The target is a secondary thiamine-phosphate synthase enzyme from Alphaproteobacteria.

Target sequence: MKQEFFDVMVDTPGKSLRDISGVIQREVSDRGFDSGLLTIWCVHTGAALLVQANADEQVTADIEAFFEELVPKVPGKYRHKPTEDDNAPSHLRSLLTQTQISIPVEQGRLPLGKVQSLFLFEHREAPKTRTLKVHYIGA

Starting nanobody, numbered sequentially: QVQLVESGGALVQPGGSLRLSCAASGFSISGLTVRWYRQAPGKEREWVAGMYPDPSIRSYEDSVKGRFTISRDDARNTVYLQMNSLKPEDTAVYYCNVLRDRHYWGQGTQVTVSS

The predicted pose of the binder on its target:
């Protein structure tokens, strides 16, 4: 039984869904993770993790349009005063999205469906650097 | 002939900085994952940092995060490791690595952090 930790740093250009599936799978393969549980923790309140369709950028656009309608950036709408590091809409987006994802490792592979990818969902408009803490426990 | 050649290792004081370079020849690093490893005396070689074909994504061993920065210049076919706030624990031979059909390693460059 092994236990390993590492960080993945992702530069985001602003609001986006960044596919990290290939990076995580490569780390699983290169580290010899065979069978176990891999957990990814986003250490930011301005970004989230999700598994979503990977084949159609229109789905990504619809997701972003949905959140823009649901939690718009409107002056005076929110009691929390926005700063560069803390934006009220991003906090509300984070309420509806995930801080962490746990994914099984089976025979050295993440069991993502053919059209599934693991994404980092950036909620902020300004470019950011996001840290994901990755933890594996298993064989 | 595929080669990786590390350079930039030196003796520095604690708190100092160094920039390591890894020049590749005989193949292009473009589209490949590149990594730095290190080996302290009497210890096994350990992974330090990785950079992926998408350079906006990179990974670090916990003890170097925030102090070390991996980068690449695909036009110069070179990988870099910027090391800041160096500690005696960072003393090691540093190796550049690429996995293609097999692991390719450079000869290593010695970094010594000592008062």
């Amino acid at each position: 039984m092994k236990q390993e930790f590492f960080d993945v740093m992702v530069d985001t250009p602003g609001k986006s869904l960044r596919d990290i599936s290939g990076v995580i799978q490569r780390e699983v393969s290169d580290r010899g993770f065979d069978s176990g549980l891999l957990t990814i923790w986003c250490v930011h309140t301005g970004a989230a993790l999700l598994v979503q369709a990977n084949a159609d950028e229109q789905v990504t656009a619809d997701i972003e349009a949905f959140f823009e309608e649901l939690v718009p950036k409107v002056p005076g709408k929110y009691r929390h005063k926005p700063t560069e590091d803390d934006n009220a809409p991003s906090h509300l987006r984070s309420l509806l999205t995930q801080t962490q994802i746990s994914i099984p490792v089976e025979q050295g592979r993440l069991p993502l469906g053919k059209v599934q990818s693991l994404f980092l969902f950036e909620h902020r408009e300004a470019p950011k650097t996001r840290t994901l803490k990755v933890h594996y426990i298993g064989a | 002939q595929v080669q990786l050649v590390e350079s930039g290792g030196a003796l520095v004081q604690p708190g100092g900085s160094l920039r390591l370079s890894c020049a590749a020849s005989g193949f292009s690093i473009s589209g490949l994952t590149v990594r730095w490893y290190r080996q302290a005396p009497g210890k096994e070689r350990e992974w330090v940092a990785g950079m992926y074909p998408d350079p906006s994504i990179r990974s670090y061993e916990d003890s170097v995060k925030g102090r070390f920065t991996i980068s690449r210049d695909d036009a110069r076919n070179t990988v870099y490791l910027q090391m800041n706030s160096l500690k005696p624990e960072d003393t090691a031979v540093y190796y550049c690595n690429v996995l293609r059909d097999r692991h390719y390693w450079g000869q290593g460059t010695q970094v010594t952090v000592s008062s």

All structures here are predicted, and every outcome is computed from their interfaces rather than measured.

## Step 1: Position 35

Q: The nanobody's CDR1 Arg35 forms a salt bridge with Asp30 on the target's helix. How does Arg35→His fare?

A: It underperforms the starting design in silico, with no reliable pose. The shorter, mostly neutral histidine probably cannot replace the salt bridge unaided.

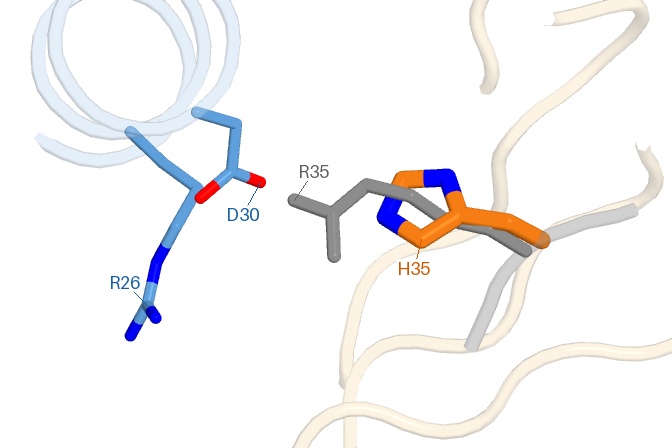
Arg35→His beside target Arg26 and Asp30, with the old side chain gray, the new orange and the target blue. Throughout, dashed lines are the polar contacts of just the one model drawn; a bond that most other predictions lack is treated as absent in the text.

## Step 2: Positions 52, 56 and 58

Q: In CDR2, Tyr52 contacts target Val23 and Glu27, Ser56 contacts target Asp11 and Arg18, and Arg58 contacts target Met9 and Asp11. What follows from Tyr52→Ile, Ser56→Gly and Arg58→Leu?

A: The trio underperforms in silico and cannot be placed confidently. Isoleucine and leucine offer no polar groups to the target's acids, a plausible cost.

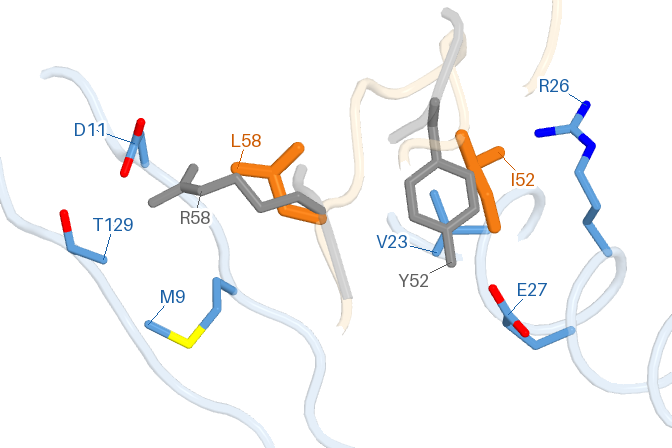
Tyr52→Ile and Arg58→Leu overlaid on the earlier pose, near target Met9, Asp11, Val23 and Glu27.

## Step 3: Positions 29 and 56

Q: CDR1 Ile29 has no steady target contact, while Ser56 hydrogen-bonds to target Arg18 and the Asp11 backbone. What about Ile29→Val with Ser56→Gly?

A: This pair outperforms the start in silico and becomes the current lead. Val29 makes no steady contact either, and Gly56 keeps only the backbone bond. Glycine may ease the loop's turn, but the contacts do not explain the gain.

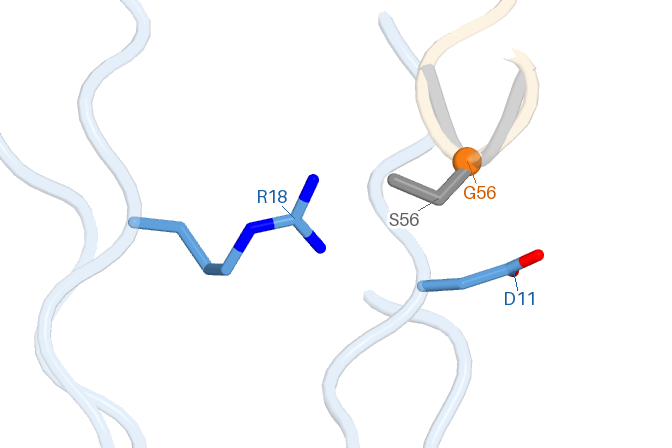
Ser56→Gly beside target Asp11 and Arg18.

## Step 4: Position 58

Q: Arg58 pairs backbones with target Met9 and forms a salt bridge with target Asp11. Does Arg58→Tyr help?

A: In silico, it underperforms the current lead. Tyr58 keeps the backbone bond, packs against both residues and hydrogen-bonds to Asp11. Binder Asp54 switches from target Arg18 to Arg26, and binder Ser59 leaves target Val8. Here, the new packing apparently fails to repay the losses.

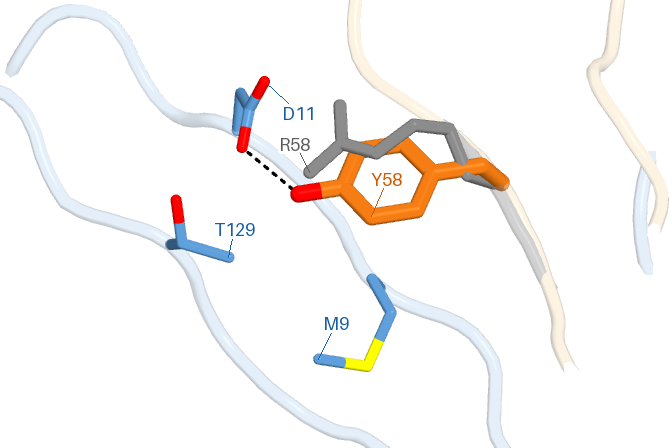
Arg58→Tyr beside target Met9, Asp11 and Thr129.

## Step 5: Positions 33, 54 and 59

Q: CDR1 Thr33 rests on target Arg26; in CDR2, Asp54 pairs with target Arg18 and Ser59 touches target Val8. How do Thr33→Val, Asp54→Tyr and Ser59→Glu fare?

A: They underperform badly in silico, leaving the pose uncertain. Losing a salt bridge and adding an acid near target Glu27 could both contribute.

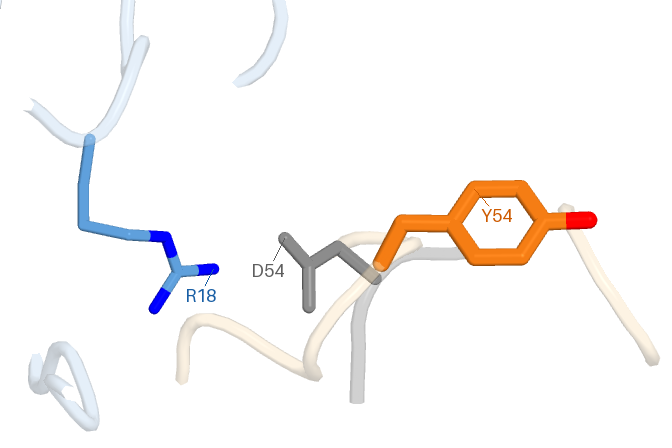
Asp54→Tyr overlaid on the earlier pose, near target Arg18.

## Step 6: Positions 52 and 54

Q: Tyr52 lies against target Val23 and hydrogen-bonds to target Glu27; Asp54 pairs with target Arg18. What do Tyr52→Gln and Asp54→Asn do?

A: The variant underperforms by a wide margin in silico, without a dependable pose. Amides can hydrogen-bond, but probably replace neither the ring's packing nor the acid's charge.

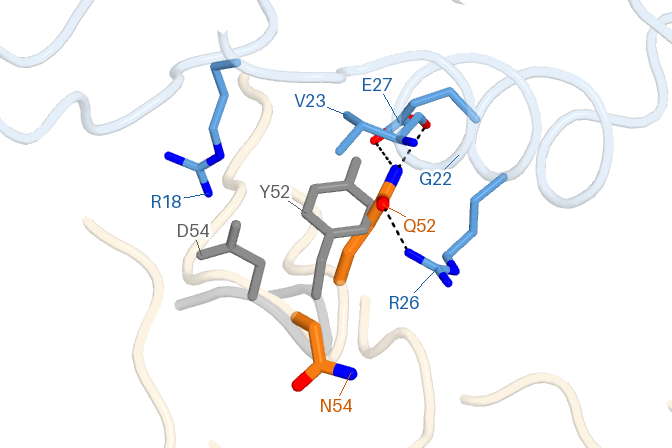
Tyr52→Gln and Asp54→Asn near target Arg18, Val23 and Glu27.

## Step 7: Positions 33 and 58

Q: Thr33 touches target Arg26, and Arg58 engages target Met9 and Asp11. What happens with Thr33→Leu and Arg58→Tyr?

A: Together they greatly underperform in silico, and no trustworthy pose emerges. Tyr58 alone costs less in step 4, so leucine may fit poorly among these particular neighbours.

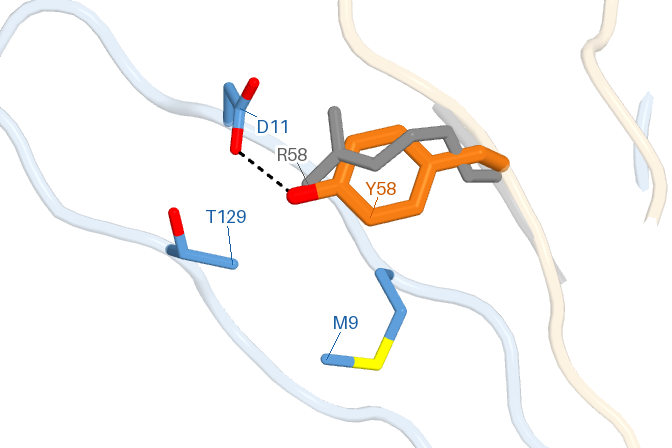
Arg58→Tyr near target Met9, Asp11 and Thr129.

## Step 8: Positions 56 and 59

Q: Gly56 bonds to the backbone of target Asp11, and Ser59 touches target Val8. How do Gly56→Met and Ser59→Glu compare?

A: They underperform severely in silico, with no settled placement. Larger side chains may disturb CDR2's close fit along the target strand.

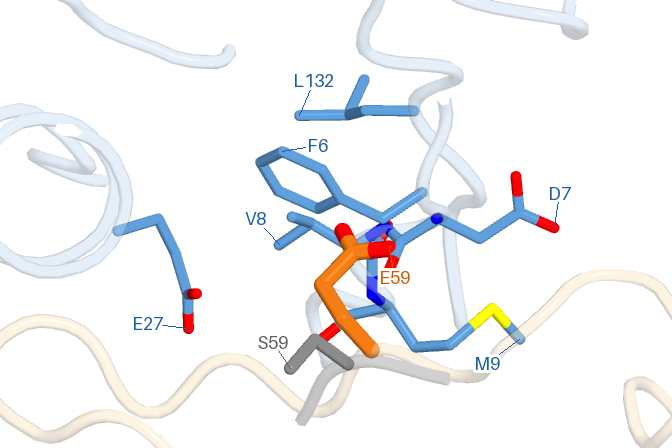
Ser59→Glu overlaid on the earlier pose, near target Asp7, Val8 and Glu27.

## Step 9: Positions 58 and 59

Q: Arg58 and Ser59 lie along target Val8, Met9 and Asp11. What comes of Arg58→Trp with Ser59→Met?

A: The result heavily underperforms in silico, its pose unresolved. The salt bridge to Asp11 is no longer possible, and the added bulk may crowd the strand.

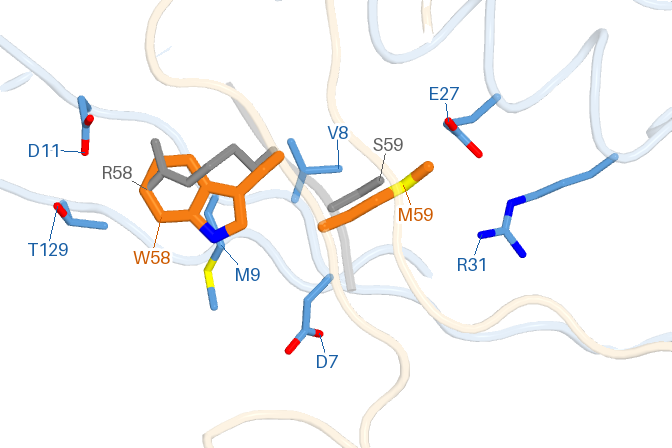
Arg58→Trp and Ser59→Met near target Val8, Met9 and Asp11.

## Step 10: Positions 35, 54 and 57

Q: Arg35 now pairs with target Glu27 and Asp30, Asp54 with target Arg18, and CDR2 Ile57 nestles against target Val10 and Val23. What about Arg35→Ile, Asp54→Gln and Ile57→Gln?

A: In silico, this set underperforms sharply and lacks a reliable pose. It removes charge pairs and puts a polar group against valines, any of which could matter.

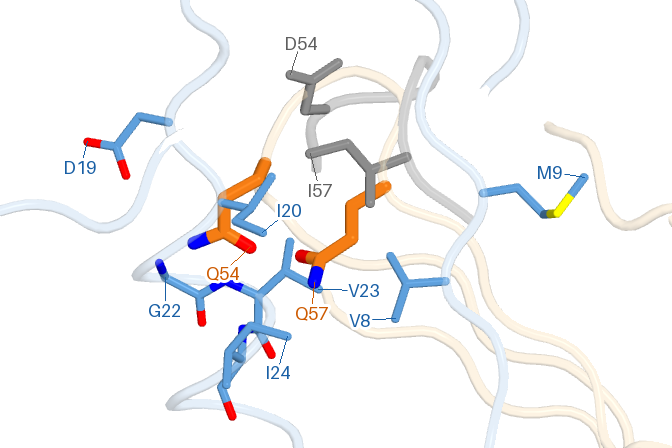
Ile57→Gln and Asp54→Gln overlaid on the earlier pose, near target Val8, Ile20 and Val23.

## Step 11: Positions 35, 58 and 97

Q: Arg35 forms salt bridges with target Glu27 and Asp30, and Arg58 with target Asp11; CDR3 Asn97 has no steady contact. How do Arg35→His, Arg58→Tyr and Asn97→Glu fare?

A: The combination far outperforms the current lead in silico and replaces it. His35 hydrogen-bonds to Glu27 and Asp30. Tyr58 packs along Met9 and Asp11, hydrogen-bonding to both, and binder Asp54 again shifts to target Arg26.

Glu97 sits near the like-charged Asp30, so its contacts do not explain the gain. His35 and Tyr58 each lose when tried singly, suggesting that these mutations depend on their context.

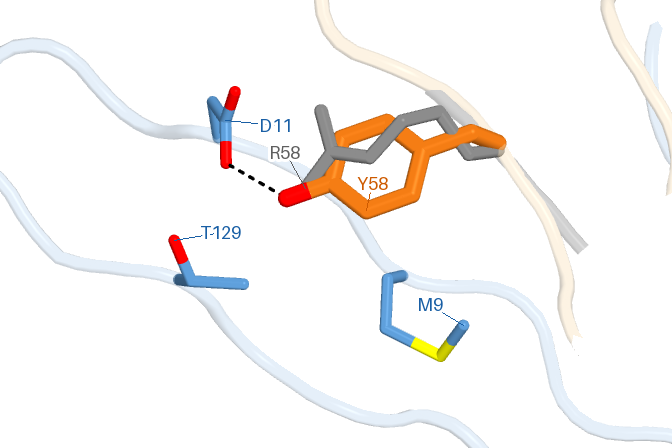
Arg58→Tyr beside target Met9, Asp11 and Thr129.

## Step 12: Positions 54, 55 and 57

Q: Asp54 pairs with target Arg26, Pro55's backbone bonds to target Arg18, and Ile57 contacts target Val10, Arg18 and Val23. What follows from Asp54→Gly, Pro55→Asn and Ile57→Glu?

A: They underperform markedly in silico, with no credible pose. The loop probably loosens, and glutamate is a poor match for the valines.

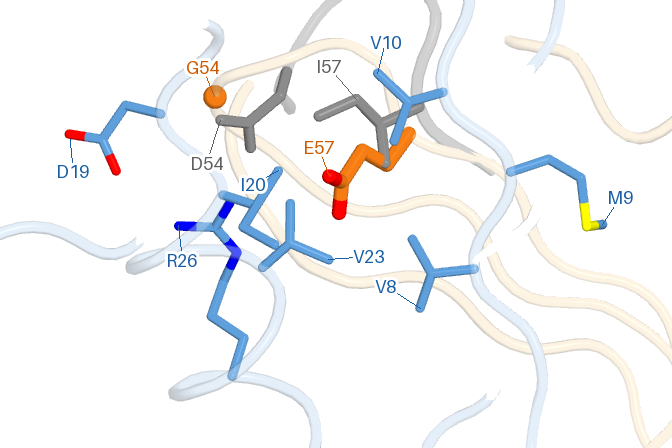
Ile57→Glu and Asp54→Gly overlaid on the earlier pose, near target Val10, Val23 and Arg26.

## Step 13: Position 33

Q: Thr33 touches and hydrogen-bonds to target Arg26. What does Thr33→Leu do?

A: It outperforms in silico and becomes the current lead. Leu33 gives up the hydrogen bond but spreads across target Arg26, Glu27 and Asp30, probably covering their carbon stems. Binder Trp47 regains target Arg31, though some packing elsewhere is lost. The contrast with step 7 suggests leucine needs His35, Glu97 or both.

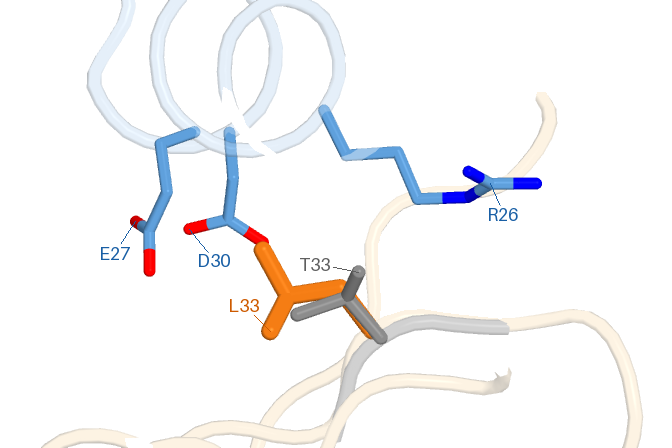
Thr33→Leu beside target Arg26, Glu27 and Asp30.

## Step 14: Positions 58, 59 and 99

Q: Tyr58 covers target Met9 and Asp11, Ser59 grazes target Asp7, Val8 and Glu27, and CDR3 Leu99 contacts target Ser29 and Asp30. What about Tyr58→Arg, Ser59→Asp and Leu99→Ile?

A: The variant substantially underperforms in silico and has no clear pose. Asp59 may be repelled by the target's acids, and the tyrosine's packing may be missed.

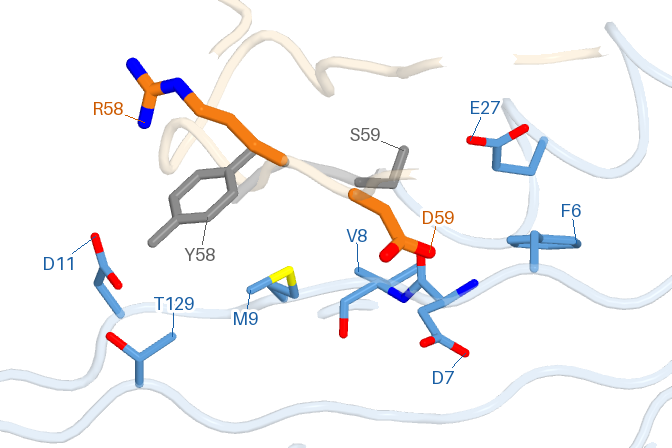
Tyr58→Arg and Ser59→Asp overlaid on the earlier pose, near target Asp7, Met9, Asp11 and Glu27.

## Step 15: Positions 35, 54 and 55

Q: His35 bonds to target Glu27 and Asp30, Asp54 to target Arg26, and Pro55 to target Arg18. How do His35→Arg, Asp54→Ser and Pro55→Glu fare?

A: In silico they underperform by a long way, with placement uncertain. Arg35 alongside Leu33 may be unfavorable, as in step 7, but CDR2 also loses its aspartate and rigid proline.

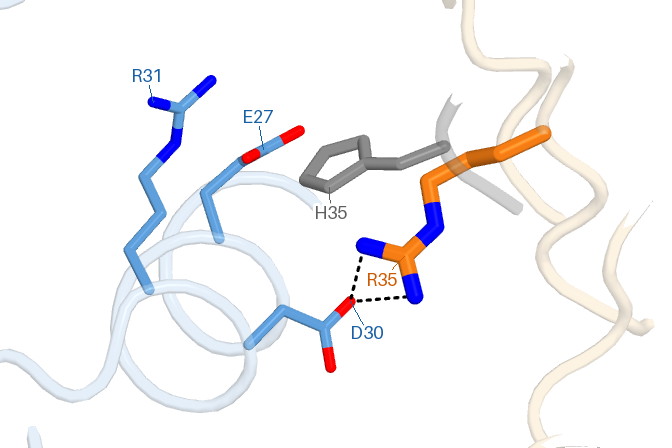
His35→Arg near target Glu27, Asp30 and Arg31.

## Step 16: Positions 55, 97 and 98

Q: Pro55 bonds to target Arg18; in CDR3, Glu97 lies near target Asp30 and Val98 brushes it. What comes of Pro55→Trp, Glu97→His and Val98→Gln?

A: These strongly underperform in silico, yielding no firm pose. Removing the like charge does not rescue them, perhaps because the other changes distort the loops.

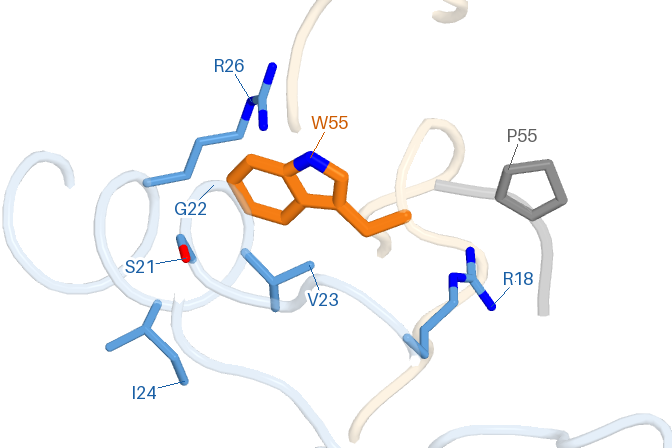
Pro55→Trp overlaid on the earlier pose, near target Arg18, Val23 and Arg26.

## What the predictions favor

The best design comes from step 13 and far outperforms the start in silico, with a confidently predicted interface. It carries Ile29→Val, Thr33→Leu, Arg35→His, Ser56→Gly, Arg58→Tyr and Asn97→Glu.

Final sequence: QVQLVESGGALVQPGGSLRLSCAASGFSVSGLLVHWYRQAPGKEREWVAGMYPDPGIYSYEDSVKGRFTISRDDARNTVYLQMNSLKPEDTAVYYCEVLRDRHYWGQGTQVTVSS

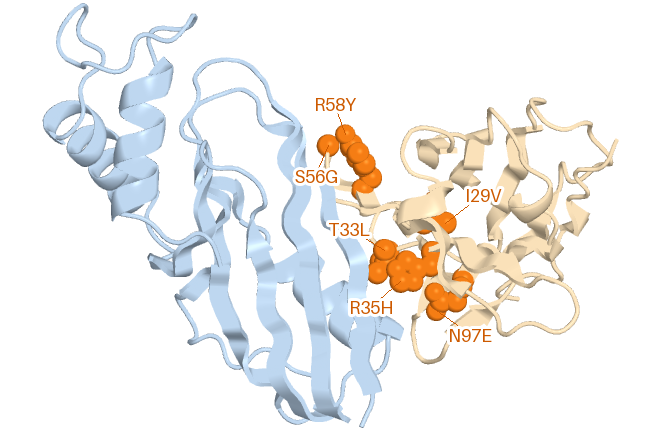
The final complex, with the target pale blue, the binder pale orange and mutated side chains as orange spheres.

Along the target's Asp7–Asp11 strand, the predictions favor backbone pairing through binder Gly56 and Tyr58, with framework Tyr60 against target Met9 and Lys65 pairing with target Asp7. Hydrophobic binder Ile57 fits between target Val10 and Val23.

On the target's helix, they favor an acid at binder position 54 for Arg26, hydrogen-bonding rings at 35 and 52 for Glu27 and Asp30, and leucines at 33 and 99 for packing. Binder Leu33, His35, Tyr58 and Glu97 are best treated as a set.

The changes to avoid are bulky or acidic residues at binder position 59, polar residues at 57, and loss of Tyr52, Asp54 or Pro55. Each appears only alongside other mutations, so its individual cost to predicted binding remains uncertain.